# Changes to a nanobody against a sigma-70 region 2 domain protein

The target was the RNA polymerase sigma-70 region 2 domain-containing protein of Telmatocola sphagniphila.

Target sequence: MLIPMTVPVSIPVLSLEARQQAFVTILPLLETKARFALRDLASPHDREDAVAEVVALAWEHFRQSRPLPASRFIQQIPLFIATVRQRLSSCPV

Starting nanobody, numbered sequentially rather than by an antibody scheme: EVQLVESGGGVVQPGGSLRLSCVASRIPFRLSIMAWYRQTPGNQRDWLATISSSGTTDYADSVKGRFTVSRDNAKNTVYLQMNSLRPEDTALYYCRDIIRNYWGQGTLVTVSS

All the structures and outcomes here are predictions from a structural model, plausible but never measured.

## Round 1: S54H

S54H replaced Ser54 in the binder's CDR2. The starting design could not be placed reliably on the target, so the serine had no contacts to speak of. As far as binding went, the change was predicted to be beneficial, and the variant became the parent sequence.

His54 made a hydrogen bond to the target's Glu53. An imidazole reaches farther than a serine hydroxyl and can donate to a carboxylate, which probably helped to anchor the loop.

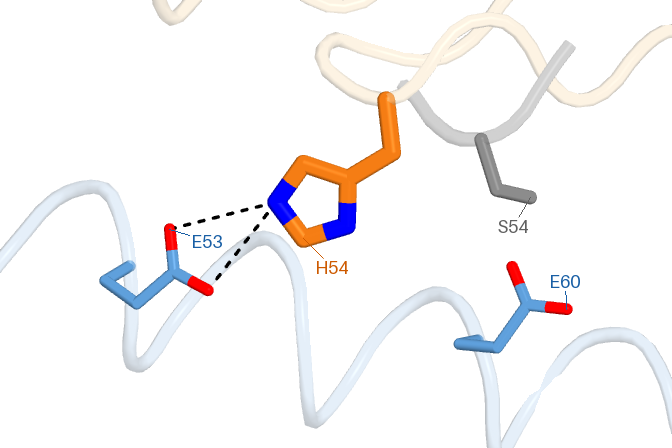
S54H beside the target's Glu53 and Glu60, with the old side chain in gray, the new one in orange and target residues in blue. Throughout, dashed lines are the polar contacts of just the one model drawn; the discussion ignores those that don't recur across predictions.

## Round 2: H54G

H54G removed that same side chain, the partner of the target's Glu53. Grafting it onto the parent sequence loosened the predicted grip, and His54 stayed.

The model no longer settled on a pose. Since neither serine nor glycine gave one, the position seemed to need a side chain long enough to reach the glutamate, though glycine may also have made the loop too flexible.

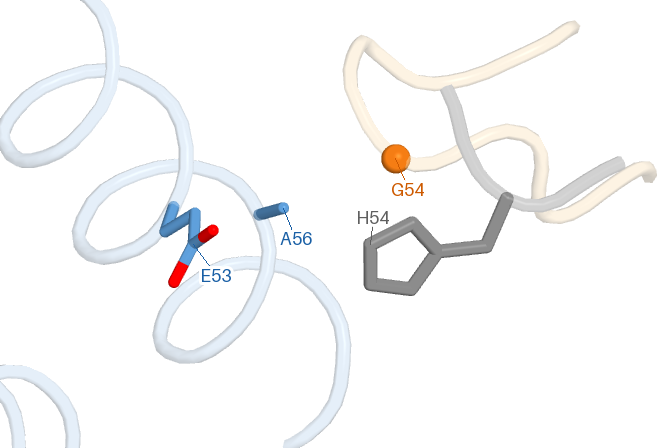
H54G with the target's Glu53 and Ala56.

## Round 3: D58W

The binder's Asp58, also in CDR2, formed a salt bridge with the target's Arg63. With D58W, the modelled hold on the target loosened, and the aspartate was retained.

No dependable pose emerged. Tryptophan removed the negative charge and added a large ring system, and either could have unsettled the interface.

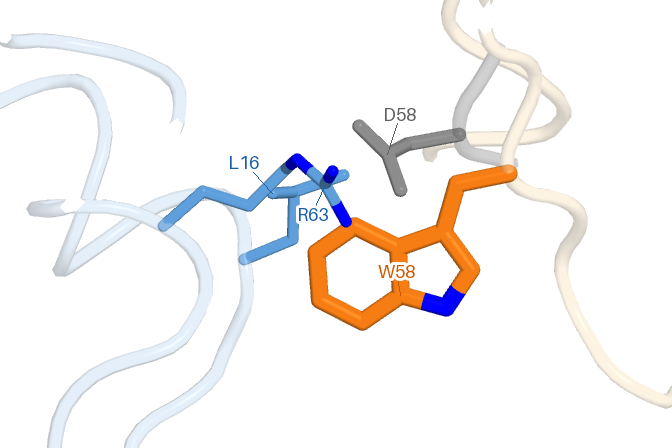
D58W with the target's Leu16 and Arg63.

## Round 4: I99K

In the binder's CDR3, Ile99 rested against the target's Leu27 and Val55. For predicted binding, I99K was strongly detrimental, and the parent sequence stood.

The variant had no well-defined placement, so there were no new contacts to inspect. Perhaps lysine gave up the branched hydrophobic packing without finding a compensating interaction for its amine.

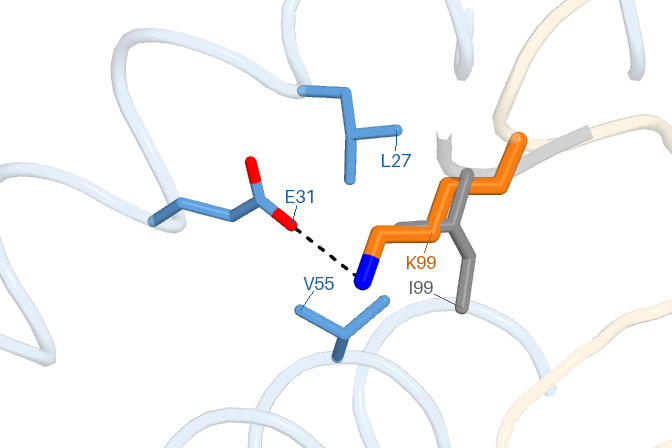
I99K with the target's Leu27, Glu31 and Val55.

## Round 5: I99R

I99R replaced the same isoleucine, which lay on the target's Leu27 and Val55. Introducing it greatly improved the computed grip, and this variant became the parent sequence.

Arg99 kept both hydrophobic contacts, added the target's Ala52, and formed a salt bridge with the target's Glu31. Next door, the binder's Ile98 gained packing against the target's Val24. Together these apparently outweighed the nearby positive charge of the target's Arg35.

Charge alone could not explain this, because lysine carries the same charge. Arginine is longer and ends in a flat guanidinium with several hydrogen-bond donors, which probably let it cover the hydrophobic patch and still engage the glutamate.

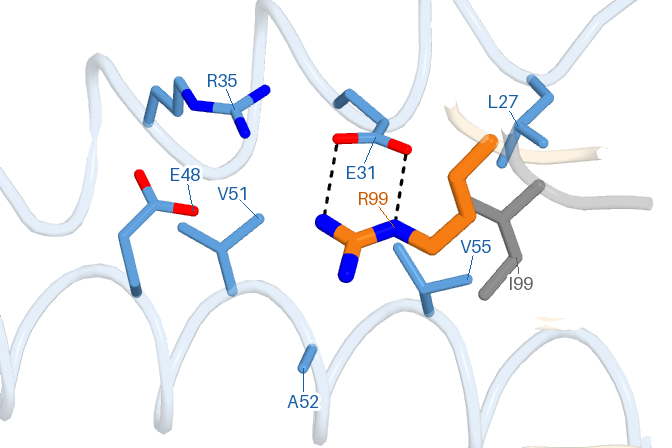
I99R among target residues including Leu27, Glu31, Arg35, Ala52 and Val55.

## Round 6: T56R

The binder's Thr56, in CDR2, hydrogen-bonded to the target's Glu60 and packed against both that residue and Arg63. With T56R, the hold was predicted to loosen, so threonine remained.

Arg56 still lay against the target's Glu60, but lost the hydrogen bond and brought its charge close to the target's Arg63. The rest of the interface shifted too. The binder's Arg30 switched its salt bridge from the target's Asp49 to Glu53, and the binder's His54 lost its bond to that glutamate. New contacts from the binder's Leu31 to the target's Glu53, and from its Ser52 to the target's Glu60, evidently did not compensate. Repulsion between the neighboring arginines may have driven the rearrangement.

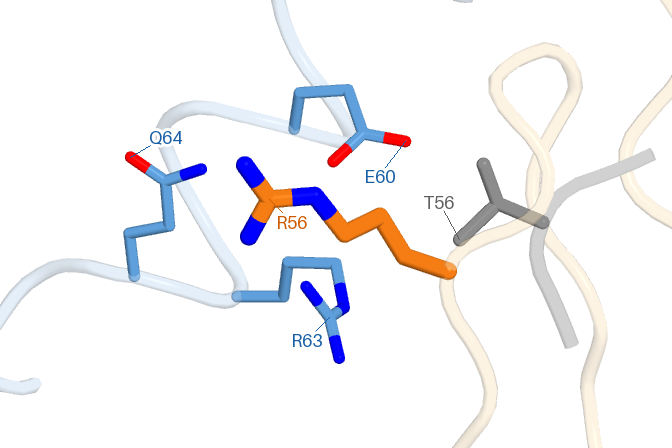
T56R with the target's Glu60, Arg63 and Gln64.

## Round 7: R30Y

Arg30, in the binder's CDR1, made a salt bridge with the target's Asp49. In terms of modelled binding, R30Y was severely detrimental and was discarded.

Tyr30 still reached the aspartate, through a hydrogen bond. A neutral hydroxyl was presumably a poor substitute for a positive charge on this acidic stretch of the target.

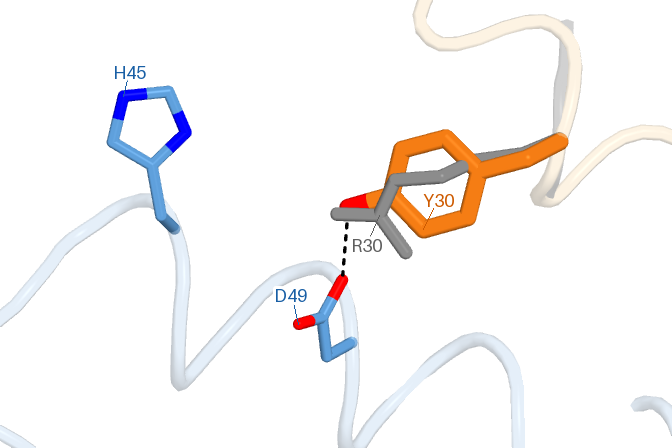
R30Y with the target's His45 and Asp49.

## Round 8: Y59E

The binder's Tyr59, in CDR2, only grazed the target's Leu16. Grafting Y59E onto the parent sequence improved its predicted grip, and the change was carried forward.

Glu59 of the binder made just as little contact with that leucine, so the contacts did not explain the gain. An indirect effect on the loop or on overall charge was possible.

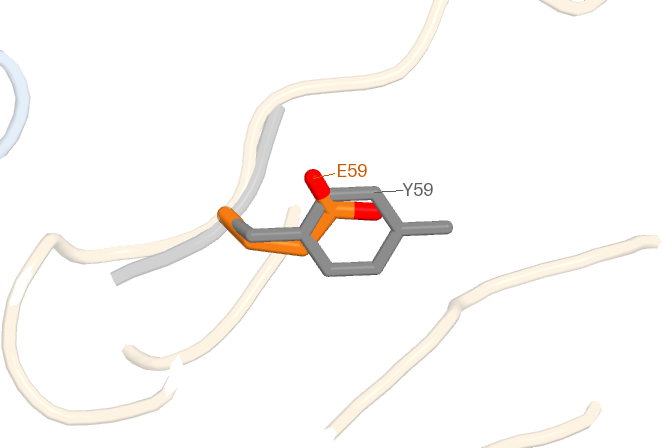
Y59E, with no target residue near enough to be drawn.

## Round 9: L31M

The binder's Leu31, in CDR1, sat against the target's Glu48 and Ala52. With L31M, the computed hold loosened, and leucine was kept.

Met31 preserved both contacts and added the target's Asp49, while the binder's Asp58 gained packing on the target's Trp59. The extra contacts gave no clear reason for the decline. Methionine is more flexible than leucine and may have paid more to stay in place.

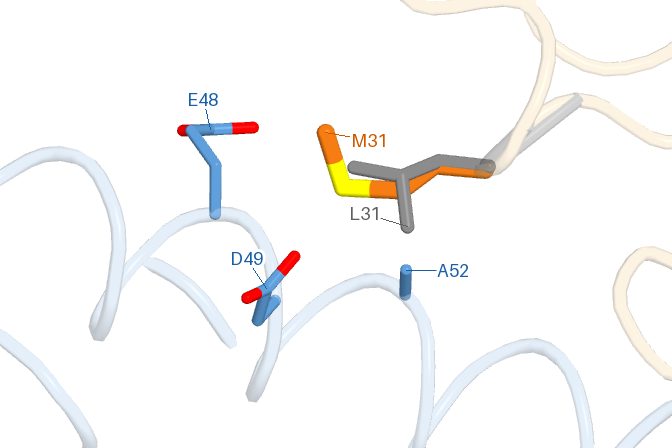
L31M with the target's Glu48, Asp49 and Ala52.

## Round 10: T56Q

In the parent sequence as now modelled, the binder's Thr56 packed against the target's Arg63. As far as predicted binding went, T56Q was about neutral, and the parent sequence was not replaced.

Gln56 made a hydrogen bond to the target's Glu60 in place of that packing, apparently an even trade. Set beside the arginine variant, this suggested that the position tolerated a longer polar side chain provided it was uncharged.

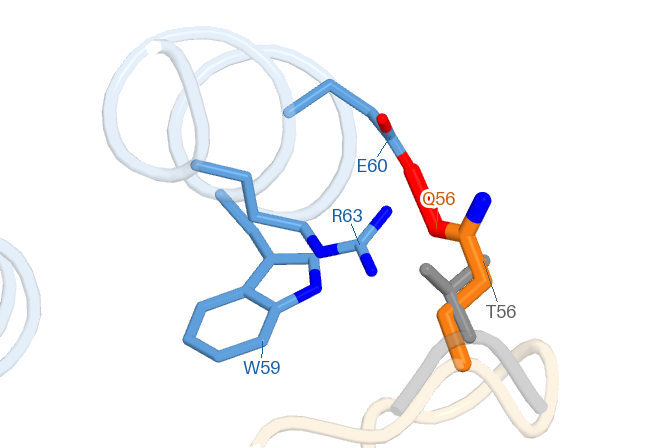
T56Q with the target's Trp59, Glu60 and Arg63.

## Round 11: I98N

The binder's Ile98, in CDR3, packed against the target's Val24. Putting I98N into the parent sequence sharply loosened the expected grip, so isoleucine stayed.

The model could not place this variant with any certainty. Asparagine is close to isoleucine in size, but its amide needs hydrogen-bond partners that a valine side chain cannot supply. Loss of hydrophobic packing was the likely cause.

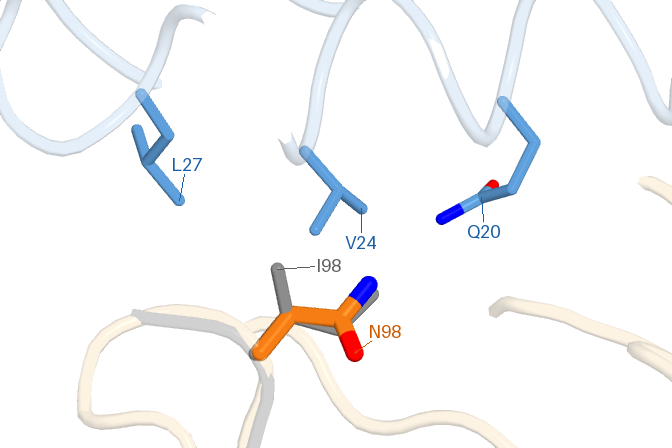
I98N laid onto the earlier design's pose, with the target's Gln20, Val24 and Leu27.

## Round 12: S52I

Ser52, in the binder's CDR2, lay against the target's Trp59. With S52I, the modelled hold became much looser, and the change was dropped.

Ile52 touched the target's Ala56 as well as Trp59, but contacts vanished elsewhere. The binder's Leu31 left the target's Glu48, its His54 lost the hydrogen bond to the target's Glu53, and its Thr56 came off the target's Arg63. The larger, branched side chain probably acted as a wedge, holding its neighbors away from the helix.

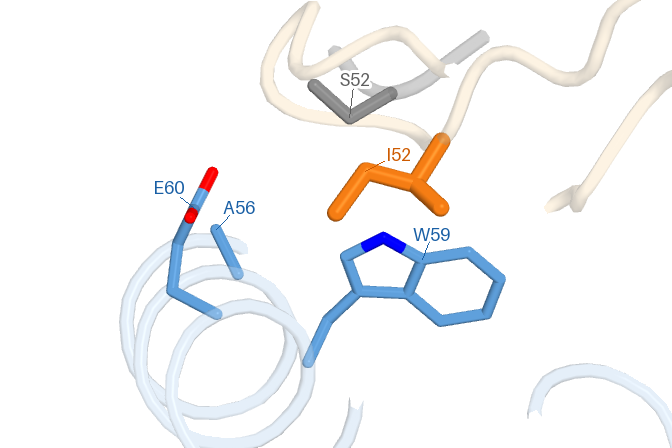
S52I with the target's Ala56, Trp59 and Glu60.

## Round 13: T57Y

The binder's Thr57, in CDR2, made only marginal contact with the target's Arg63. For binding, T57Y was predicted to be beneficial, and it joined the parent sequence.

Tyr57 formed a backbone hydrogen bond with that arginine. The binder's adjacent Thr56 gave up its packing on the same arginine and gained a hydrogen bond to the target's Trp59. Since the ring made no evident contact of its own, it probably helped by adjusting how this part of the loop sat.

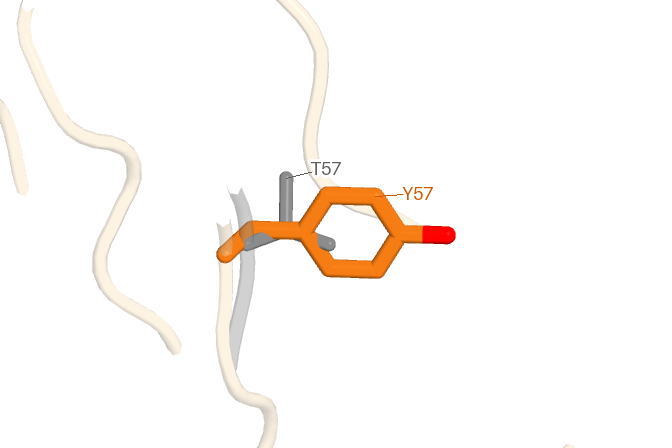
T57Y, with no target residue close enough to appear.

## Round 14: T50N

The binder's Thr50, in CDR2, hydrogen-bonded to the target's Gln20 and packed against both that residue and Trp59. Grafting T50N onto the parent sequence loosened the computed grip, and threonine was retained.

Asn50 kept only the tryptophan contact, although the binder's Tyr37 picked up a hydrogen bond to the target's Gln20. The binder's Ser52 came away from the target's Trp59, and its Thr56 lost hydrogen bonds to the target's Trp59 and Glu60. Threonine offers a hydroxyl and a methyl on one short branch, and that combination seemed to seat the loop better than an amide did.

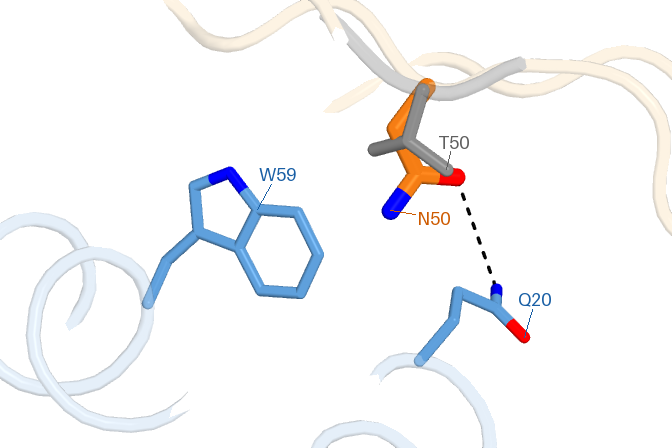
T50N with the target's Gln20 and Trp59.

## Round 15: Y57A

Y57A trimmed the binder's Tyr57, which shared a backbone hydrogen bond with the target's Arg63. With this change the predicted hold loosened, so tyrosine stayed.

Ala57 hardly reached the arginine. The binder's Thr56 returned to packing on it, losing its hydrogen bond to the target's Trp59 and its packing on Glu60. Much of this resembled the arrangement with threonine at position 57, supporting the idea that the larger side chain helped to position the backbone.

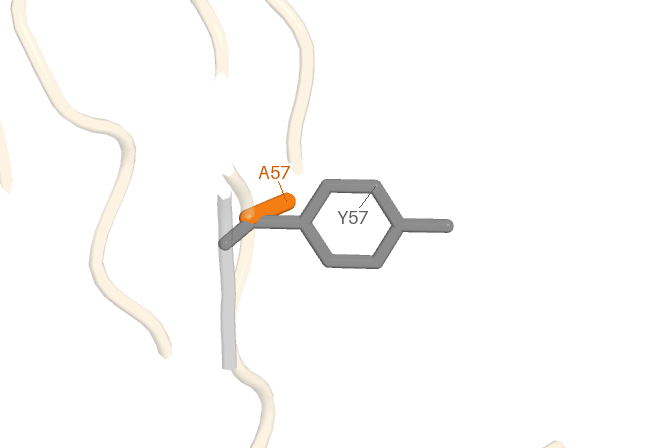
Y57A, with no target residue within drawing range.

## Round 16: S52Y

S52Y placed an aromatic ring at the binder's Ser52, which rested on the target's Trp59. For modelled binding it was strongly detrimental, and serine remained.

No reliable pose was found. With both isoleucine and tyrosine faring so poorly, the simplest reading was that there was little room here.

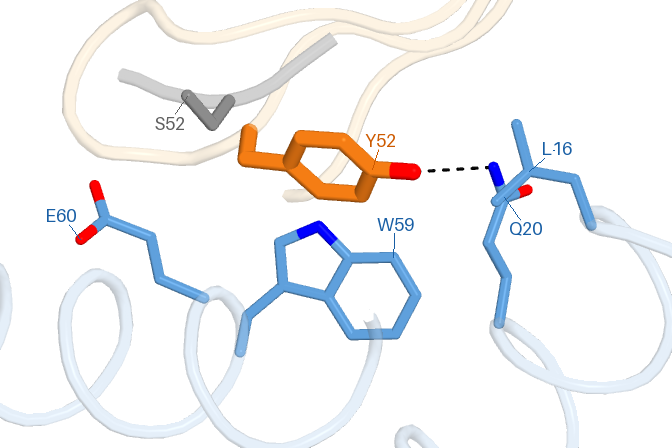
S52Y with the target's Leu16, Gln20, Trp59 and Glu60.

## The resulting design

The best design carried S54H, T57Y, Y59E and I99R. It was predicted to bind far better than the starting nanobody, and its interface was modelled with confidence.

Final sequence: EVQLVESGGGVVQPGGSLRLSCVASRIPFRLSIMAWYRQTPGNQRDWLATISSHGTYDEADSVKGRFTVSRDNAKNTVYLQMNSLRPEDTALYYCRDIRRNYWGQGTLVTVSS

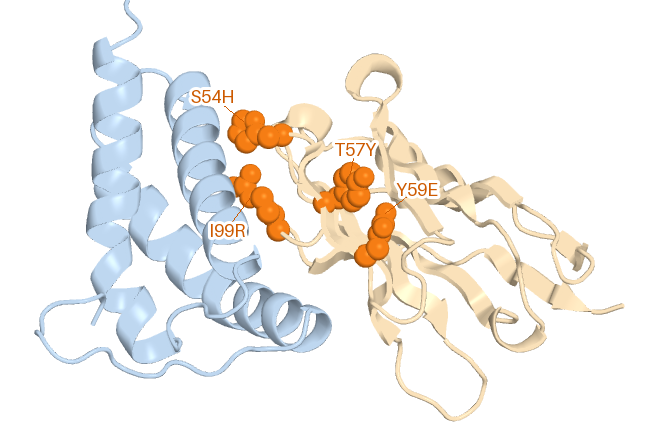
The whole final complex, with the target in pale blue, the binder in pale orange and side chains that differ from the start as orange spheres.

## What this target wants from a binder

The predictions favored a binder that covered the hydrophobic part of a helical face and matched the charges around it. In CDR3, that meant a nonpolar Ile98 on the target's Phe23 and Val24, and Arg99 lying over the target's Ala52 and Val55 to reach Glu31. Elsewhere, the binder's Arg30 supplied a positive charge for the target's Asp49, its His54 a hydrogen-bonding partner for Glu53, and its Asp58 a negative charge for Arg63.

Around the target's Trp59, the model preferred compact polar residues at binder positions 50 and 52, threonine and serine respectively, and an uncharged polar residue at 56. It also favored leucine over methionine at binder position 31, and tyrosine at 57 and glutamate at 59, the last two probably acting indirectly. The binder's Ile33 on the target's Phe23, and its framework Trp47 on the target's Leu16, Glu17 and Gln20, contributed contacts but were never varied.

The predictions argued against bulk at binder position 52, a polar amide at 98, lysine in place of arginine at 99, a positive charge at 56, and giving up the salt bridges at 30 and 58. Extra contacts at a changed residue counted for little when its neighbors lost theirs.